# Designing a minibinder for calmodulin-like protein 3

A loop phenylalanine stands out among the methionine-bearing helices of this site on Branchiostoma calmodulin-like protein 3. The binder facing it has 63 residues and two helices.

Target sequence: MSEAEAVFKACDVDGDGHISTEELKSALTDLAIIPTDNLIQGIVSHYDEDGNGKLDFQEFEKLVNDLKTFGEVDPEEVINIFNAIDQDKSGYIDEEELRKAMAENFNTDDQTIKAMVKMADKDGDGKISVSEFVSVIQSMK

Starting binder: SPRRREERRKLKKFLRVMFLFLKDLARRAFREIEETGEGREEKEEFIEMLWDLGVEVMKLIPQ

The predicted pose of the binder on its target:
């Protein structure tokens, strides 16, 4: 019926009704998510209600639905978030503004902040334009 | 209280947008490795750090 069911059946090679961490890596890659071991373990820890170290279909379906829900962001919401980070209203987010926004909820080091800006910055001017930030929406399905 | 409920709603929206932003950056880093092969170790380390943050985001979003 759903994309999640099709992916789960393709990944559940043993037919035991569960996805191993290795199968989860493959499934997330097919969904255009580039997993690391830390992401895989975080997902299992959060969605594995039984604590058996694997995901059954219901847990996997919940993961997929949550990922799709993240992608259903109103463009107005993204612009509002951008404006909240861009405190001096320059039309750009620099490293300091990004660091402040992340620091309220995360323990992020300066190296990670610098790398985030560098990766997002298509023009190489050391900051993130509103169009670069909004491109998050356009990459969602 | 209504104010605390509104603050949670605002936080949830922020976390959703930041999660999508982190996902997009990780995808871009991976594509650069595939297309150029340059800076593979540095970019793989960056991707791991981004998903460490992504895990923290998922923990903060109410189910």
């Amino acid at each position: 019926m759903s994309e999640a069911e099709a992916v789960f059946k393709a990944c559940d090679v043993d037919g035991d009704g569960h996805i191993s961490t290795e199968e989860l890596k493959s499934a997330l890659t097919d969904l255009a998510i580039i997993p690391t071991d830390n992401l895989i373990q975080g997902i299992v820890s959060h969605y594995d209600e039984d604590g058996n170290g694997k995901l059954d279909f219901q847990e996997f379906e919940k993961l997929v639905n949550d990922l799709k829900t993240f992608g259903e962001v109103d463009p107005e919401e993204v612009i509002n978030i951008f404006n909240a980070i861009d405190q001096d209203k320059s039309g750009y987010i620099d490293e300091e503004e990004l660091r402040k926004a992340m620091a309220e909820n995360f323990n992020t080091d300066d190296q990670t902040i610098k790398a985030m800006v560098k990766m997002a910055d298509k023009d190489g001017d050391g900051k993130i334009s509103v169009s670069e930030f909004v491109s998050v929406i356009q990459s969602m399905k | 209280s209504p104010r605390r409920r509104e603050e949670r709603r605002k936080l949830k929206k922020f976390l959703r947008v930041m999660f999508l932003f982190l996902k997009d950056l990780a995808r871009r880093a991976f594509r650069e490795i595939e297309e150029t092969g340059e800076g593979r170790e540095e970019k793989e380390e960056f991707i791991e750090m981004l998903w460490d943050l992504g895990v923290e985001v998922m923990k903060l979003i109410p189910q």

That phenylalanine is the target's Phe106. Each design below makes swaps in the current lead, the best binder so far. Structures and outcomes alike come from computer prediction, and nothing was measured in a lab.

## The loops around target Ile33 and Asp109

What happens when the starting binder takes K23L and E48R?

Prediction: Binding is about unchanged, and the start remains the current lead. On helix 1, Lys23 lay against target Ile33, while Leu23 meets target Met140. On helix 2, Arg48 gives up the glutamate's hydrogen bond to target Asn38, which appears dispensable.

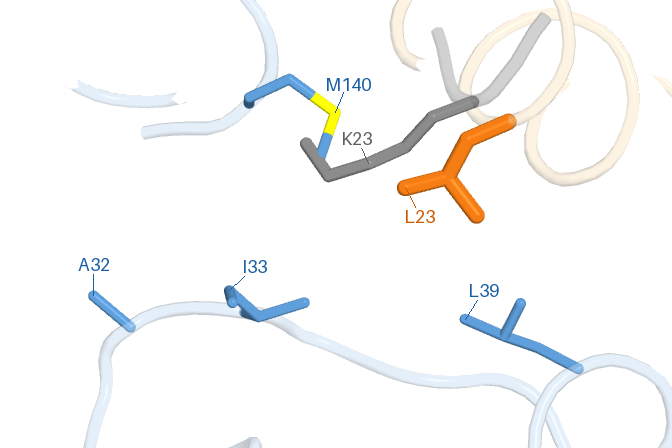
K23L near target Ile33 and Met140, with the old side chain gray, the new one orange and target residues blue. Throughout, dashed lines are the polar contacts of just the one model drawn; the discussion ignores those that don't recur across predictions.

How do K23R and L50E fare?

Prediction: Computed binding goes down. Binder Lys23 touched target Ile33 and Leu50 touched target Met116, but the variant cannot be placed reliably. A charge beside nonpolar methionine may be costly, though neither swap is tested alone.

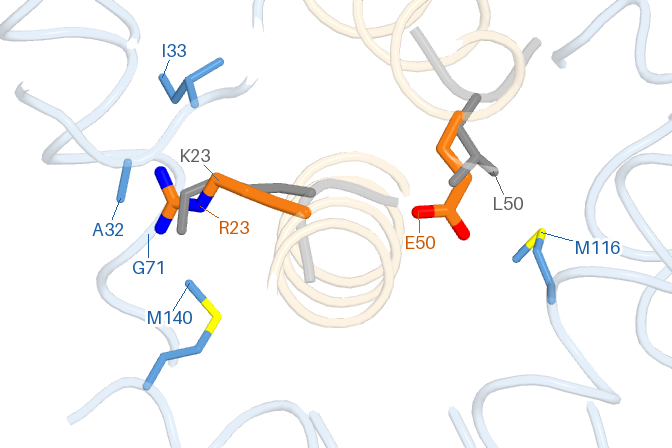
K23R and L50E, with target Ile33, Met116 and Met140.

What do M49K and V57A do on helix 2?

Prediction: The design is expected to be a stronger binder and becomes the current lead. Met49 only grazed target Thr112, whereas Lys49 forms a salt bridge with target Asp109. Ala57 keeps valine's contact with target Phe106. The charge pair is a plausible reason, but the gain belongs to both swaps together.

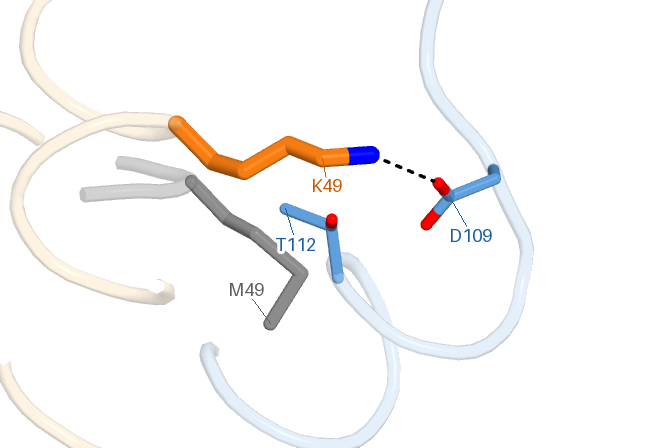
M49K beside target Asp109 and Thr112.

Where do W51Q and I61M take the design?

Prediction: Modelled affinity rises sharply, making this the current lead. On helix 2, Trp51 rested on target Leu39. Gln51 keeps that contact and hydrogen-bonds to target Thr36 and the Ile34 backbone, suggesting that an amide suits this partly polar spot. In the binder's tail, Met61 meets target Phe70 as isoleucine did, and it may also contribute.

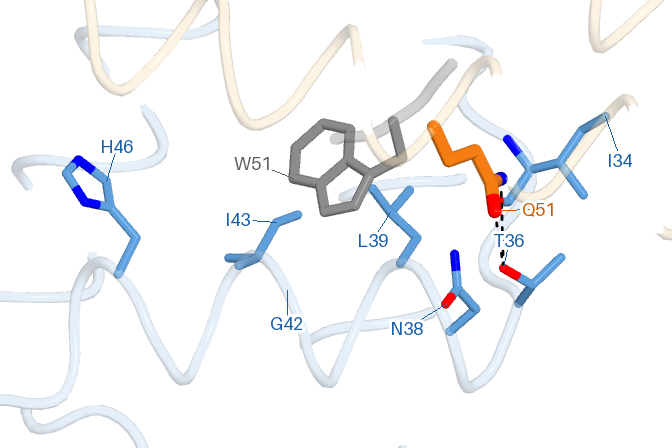
W51Q among target Ile34, Thr36 and Leu39.

## The surfaces around target Met116 and Ile34

What follows from F21G and F46I?

Prediction: Computed binding drops steeply. Phe21 on helix 1 nestled among target Met116, Ala120, Phe133 and Val136, and Phe46 on helix 2 covered target Ala115, Met116 and Met119. No dependable complex emerges, perhaps because both rings are gone from one hydrophobic surface.

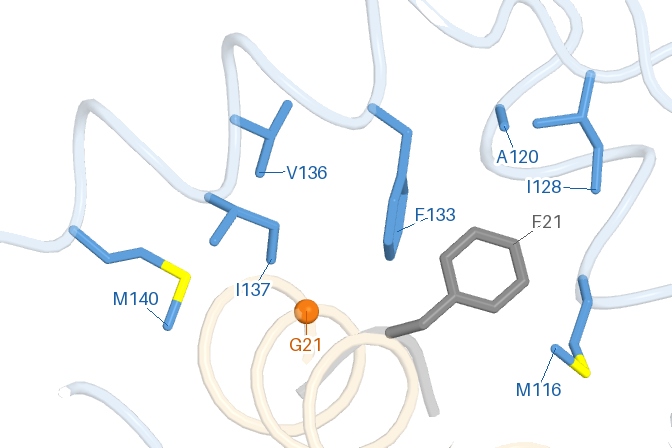
F21G with target Met116, Ala120, Phe133 and Val136.

And from F46T with A57E?

Prediction: The design is expected to be a much weaker binder, and its position is uncertain. Threonine probably covers less of target Met116 and Met119 than Phe46 did, while Glu57 puts a charge where alanine touched target Phe106.

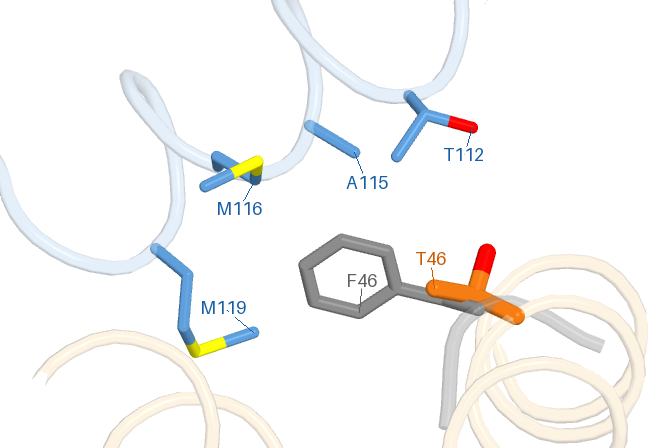
F46T laid onto the earlier design's pose, near target Ala115, Met116 and Met119.

How does helix 1 respond to K23F and R27P?

Prediction: Modelled affinity falls a long way. Lys23 hydrogen-bonded to the target's Leu31 backbone, and Arg27 lay along target Ala32 and Ile34. The new contacts are unclear, but a phenylalanine side chain cannot make that bond, and proline may distort the helix.

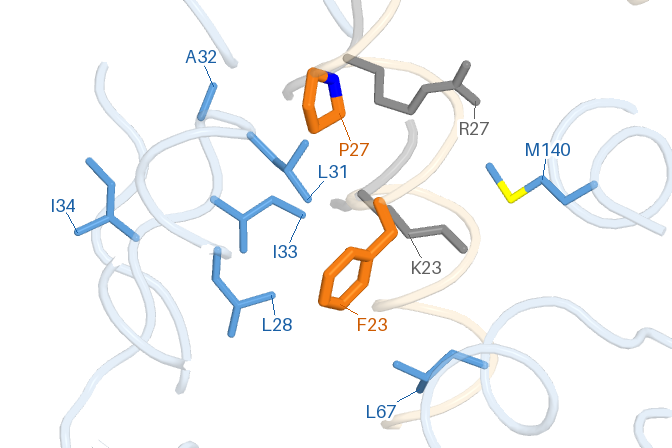
K23F and R27P near target Leu31, Ala32 and Ile34.

## Along the binder's first helix

What is the effect of F14R and D24G?

Prediction: Computed binding holds about level, so the current lead stays. Phe14 touched target Ile81 and Ala101. Arg14 loses the former but hydrogen-bonds to target Asn105 and the Ala101 backbone, and pairs with target Glu104. Gly24 drops aspartate's hydrogen bond to target Ser139. Gains and losses may cancel.

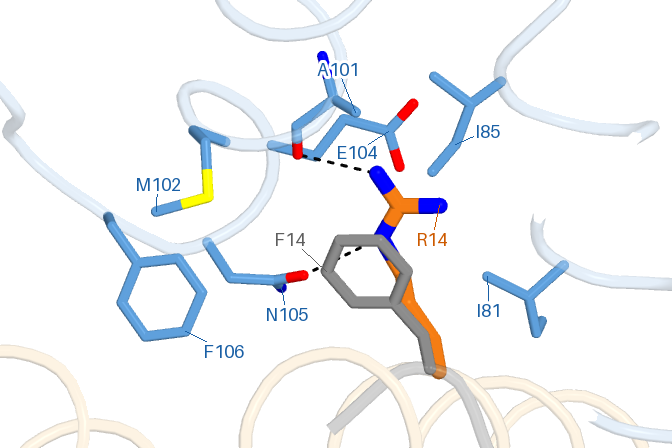
F14R with target Ile81, Ala101, Glu104 and Asn105.

What about R27M with F46V?

Prediction: The design is predicted to bind more weakly. Met27 preserves arginine's contacts with target Ala32 and Ile34. Val46 still reaches target Ala115 but no longer Met116 or Met119, so the smaller side chain is the likelier cause.

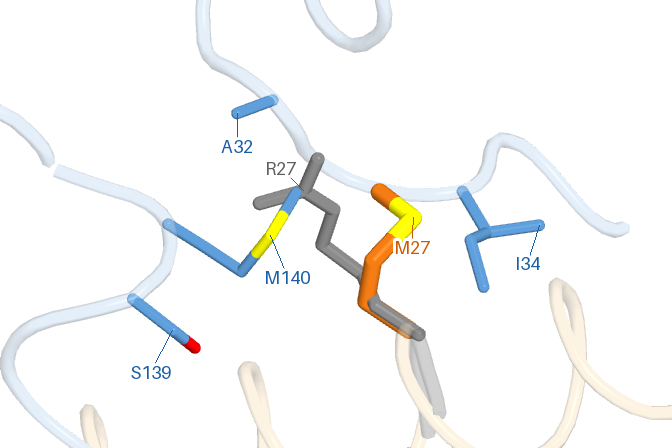
R27M beside target Ala32 and Ile34.

How do V17I and V55Q compare with the current lead?

Prediction: Computed binding is greatly reduced. Ile17 keeps target Val78, Ile81 and Phe133 and adds Val73, while Gln55 on helix 2 still meets target Gly42. Contacts elsewhere are both gained and lost, leaving so large a drop unexplained.

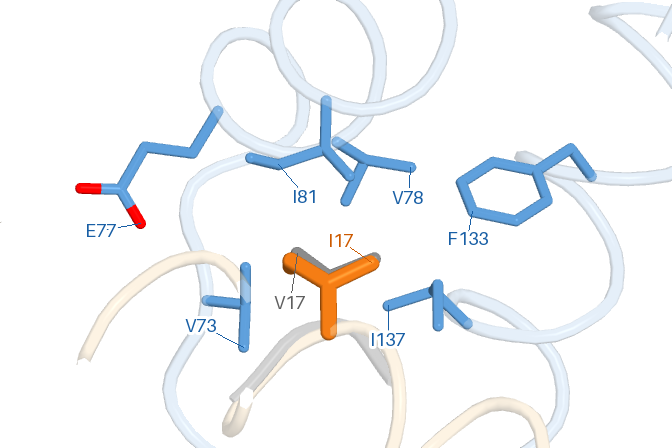
V17I among target Val73, Val78, Ile81 and Phe133.

What comes of F21I and L53A?

Prediction: A far weaker binder is expected, with no trustworthy model of the complex. Isoleucine may not fill the space Phe21 held between target Met116 and Phe133. Alanine may likewise fall short of target Phe106 and Thr108, which Leu53 reached from helix 2.

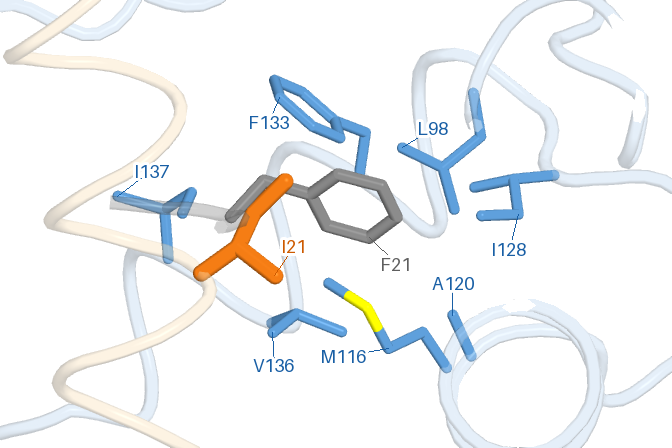
F21I with target Met116, Phe133 and Val136.

What if R27N and R28S replace neighboring arginines?

Prediction: Modelled binding is essentially unchanged, and neither swap is kept. Asn27 still touches target Ile34 and hydrogen-bonds to the Ala32 backbone. Ser28 loses a hydrogen bond to the target's Met119 backbone but removes a positive charge near target Lys122, possibly an even trade.

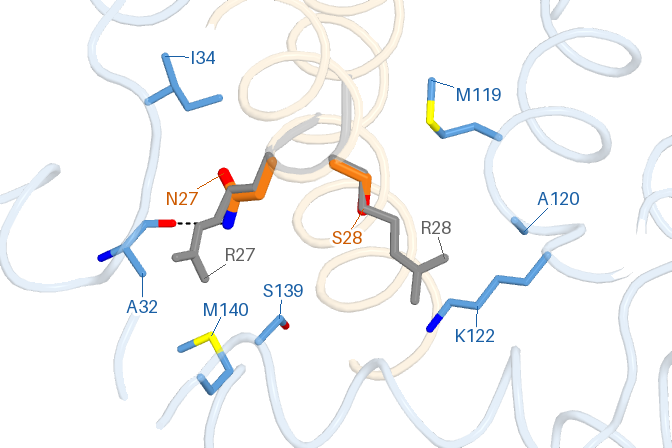
R27N and R28S near target Ala32, Ile34, Met119 and Lys122.

## Around target Thr36 and Met119

What results from E32M and Q51F?

Prediction: Computed affinity falls sharply. Met32 on helix 1 meets target Met119 as glutamate did. Phe51 retains target Leu39 but loses the hydrogen bonds to target Ile34 and Thr36, consistent with a preference for an amide over a ring here.

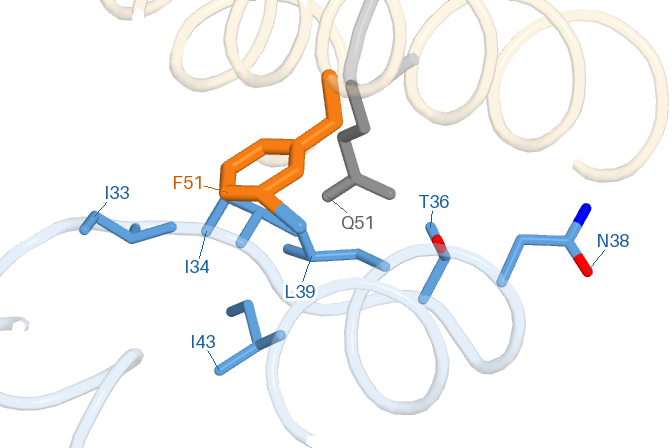
Q51F beside target Ile34, Thr36 and Leu39.

How does a design with L25W and E56Q do?

Prediction: It is modelled to bind much more weakly, without a reliable placement. Leu25 on helix 1 fitted among target Met116, Met119, Ala120 and Val136, where tryptophan may be too bulky. Glu56 on helix 2 lay against target Phe106, and its swap could matter too.

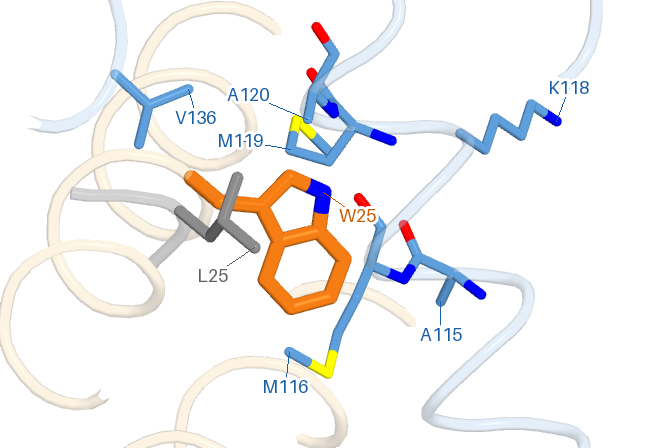
L25W laid onto the earlier design's pose, with target Met116, Met119, Ala120 and Val136.

What do M18I and Q51N bring?

Prediction: Computed binding stays about the same, and the current lead stands. Asn51, though shorter, keeps glutamine's hydrogen bonds to target Ile34 and Thr36, again pointing to the amide. Ile18 on helix 1 retains methionine's contact with target Met102 and adds Phe106.

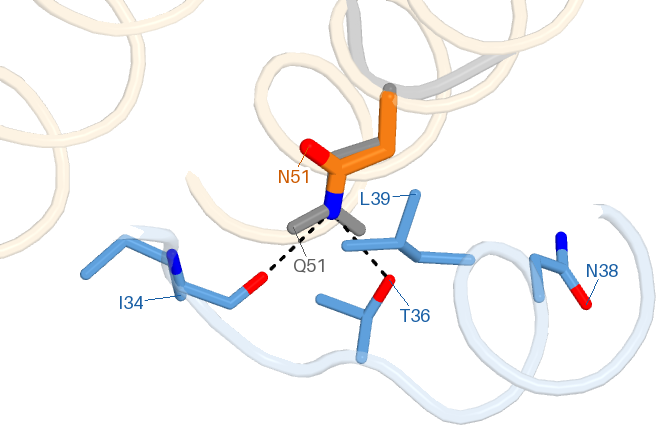
Q51N with target Ile34, Thr36 and Leu39.

## Around target Phe70 and Val136

What happens with R16H and L53G?

Prediction: Modelled binding goes far down, and the new contacts are unresolved. Arg16 on helix 1 stretched along target Thr69, Phe70 and Val73, a reach histidine may lack. Gly53 has no side chain to offer target Phe106 and may loosen helix 2.

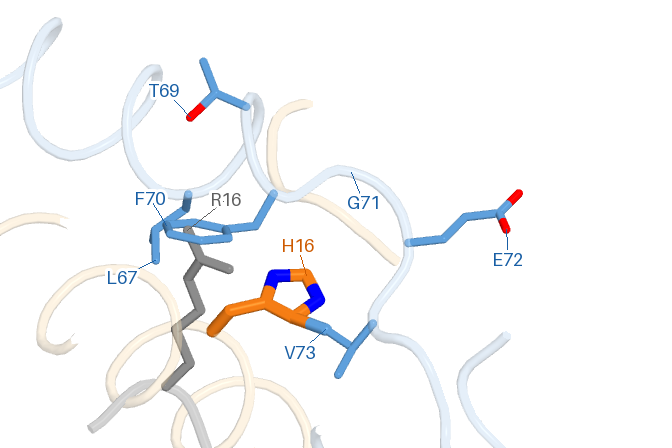
R16H near target Thr69, Phe70 and Val73.

What is the outcome of F19I and I47L?

Prediction: A much weaker binder is expected. Phe19 on helix 1 spanned target Leu67 and Phe70, but Ile19 reaches only the latter. On helix 2, Ile47 skimmed target Thr36, whereas Leu47 meets target Ile34, which binder Arg27 now loses. Either the missing ring or this rearrangement could be responsible.

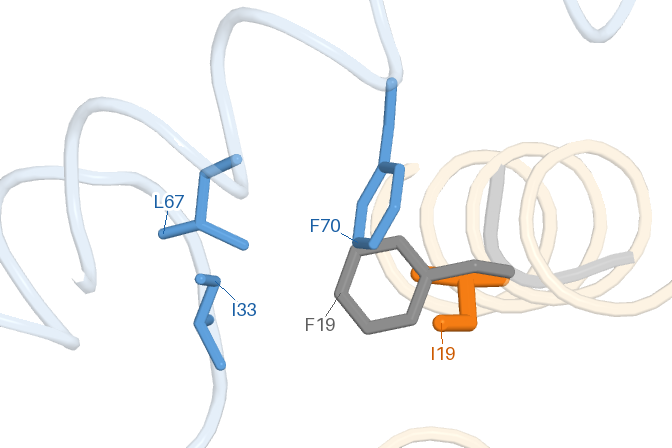
F19I with target Ile33, Leu67 and Phe70.

How does D24G fare alongside G54M?

Prediction: Computed binding is improved, and this becomes the current lead. Gly24 again gives up the hydrogen bond to target Ser139. On helix 2, Met54 just brushes target Ile33, where glycine had no lasting contact. D24G brought no gain with F14R, which hints at Met54, but the contacts do not explain the improvement.

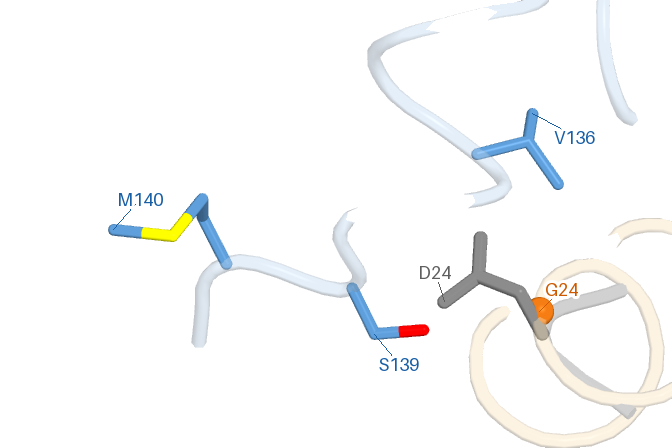
D24G beside target Val136, Ser139 and Met140.

## The whole interface

That last design is the best overall. It carries D24G, M49K, W51Q, G54M, V57A and I61M, and is predicted to bind far more tightly than the start.

Final binder: SPRRREERRKLKKFLRVMFLFLKGLARRAFREIEETGEGREEKEEFIEKLQDLMVEAMKLMPQ

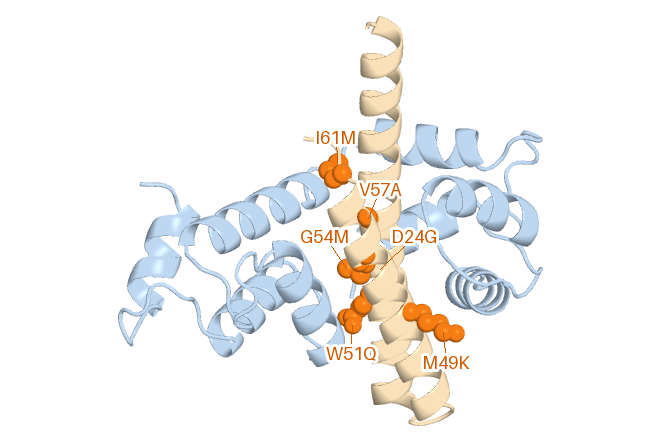
The whole final complex, with the target pale blue, the binder pale orange and side chains that differ from the start as orange spheres.

The predictions favor a broad hydrophobic face. Binder Phe21, Leu25 and Phe46 cover the surface around target Met116, Phe19 meets target Leu67 and Phe70, and Leu53 and Ala57 meet target Phe106. They also favor polar groups with specific partners: an amide at binder position 51 for target Thr36 and the Ile34 backbone, and lysine at 49 for target Asp109. Binder positions 14, 24, 28 and 48 appear more tolerant.

Because swaps came in pairs, these preferences are inferences. On that basis, the predictions argue against shrinking the binder's side chains at 19, 21, 46 or 53, and against acids at 50 or 57, tryptophan at 25, proline at 27 or an aromatic ring at 51.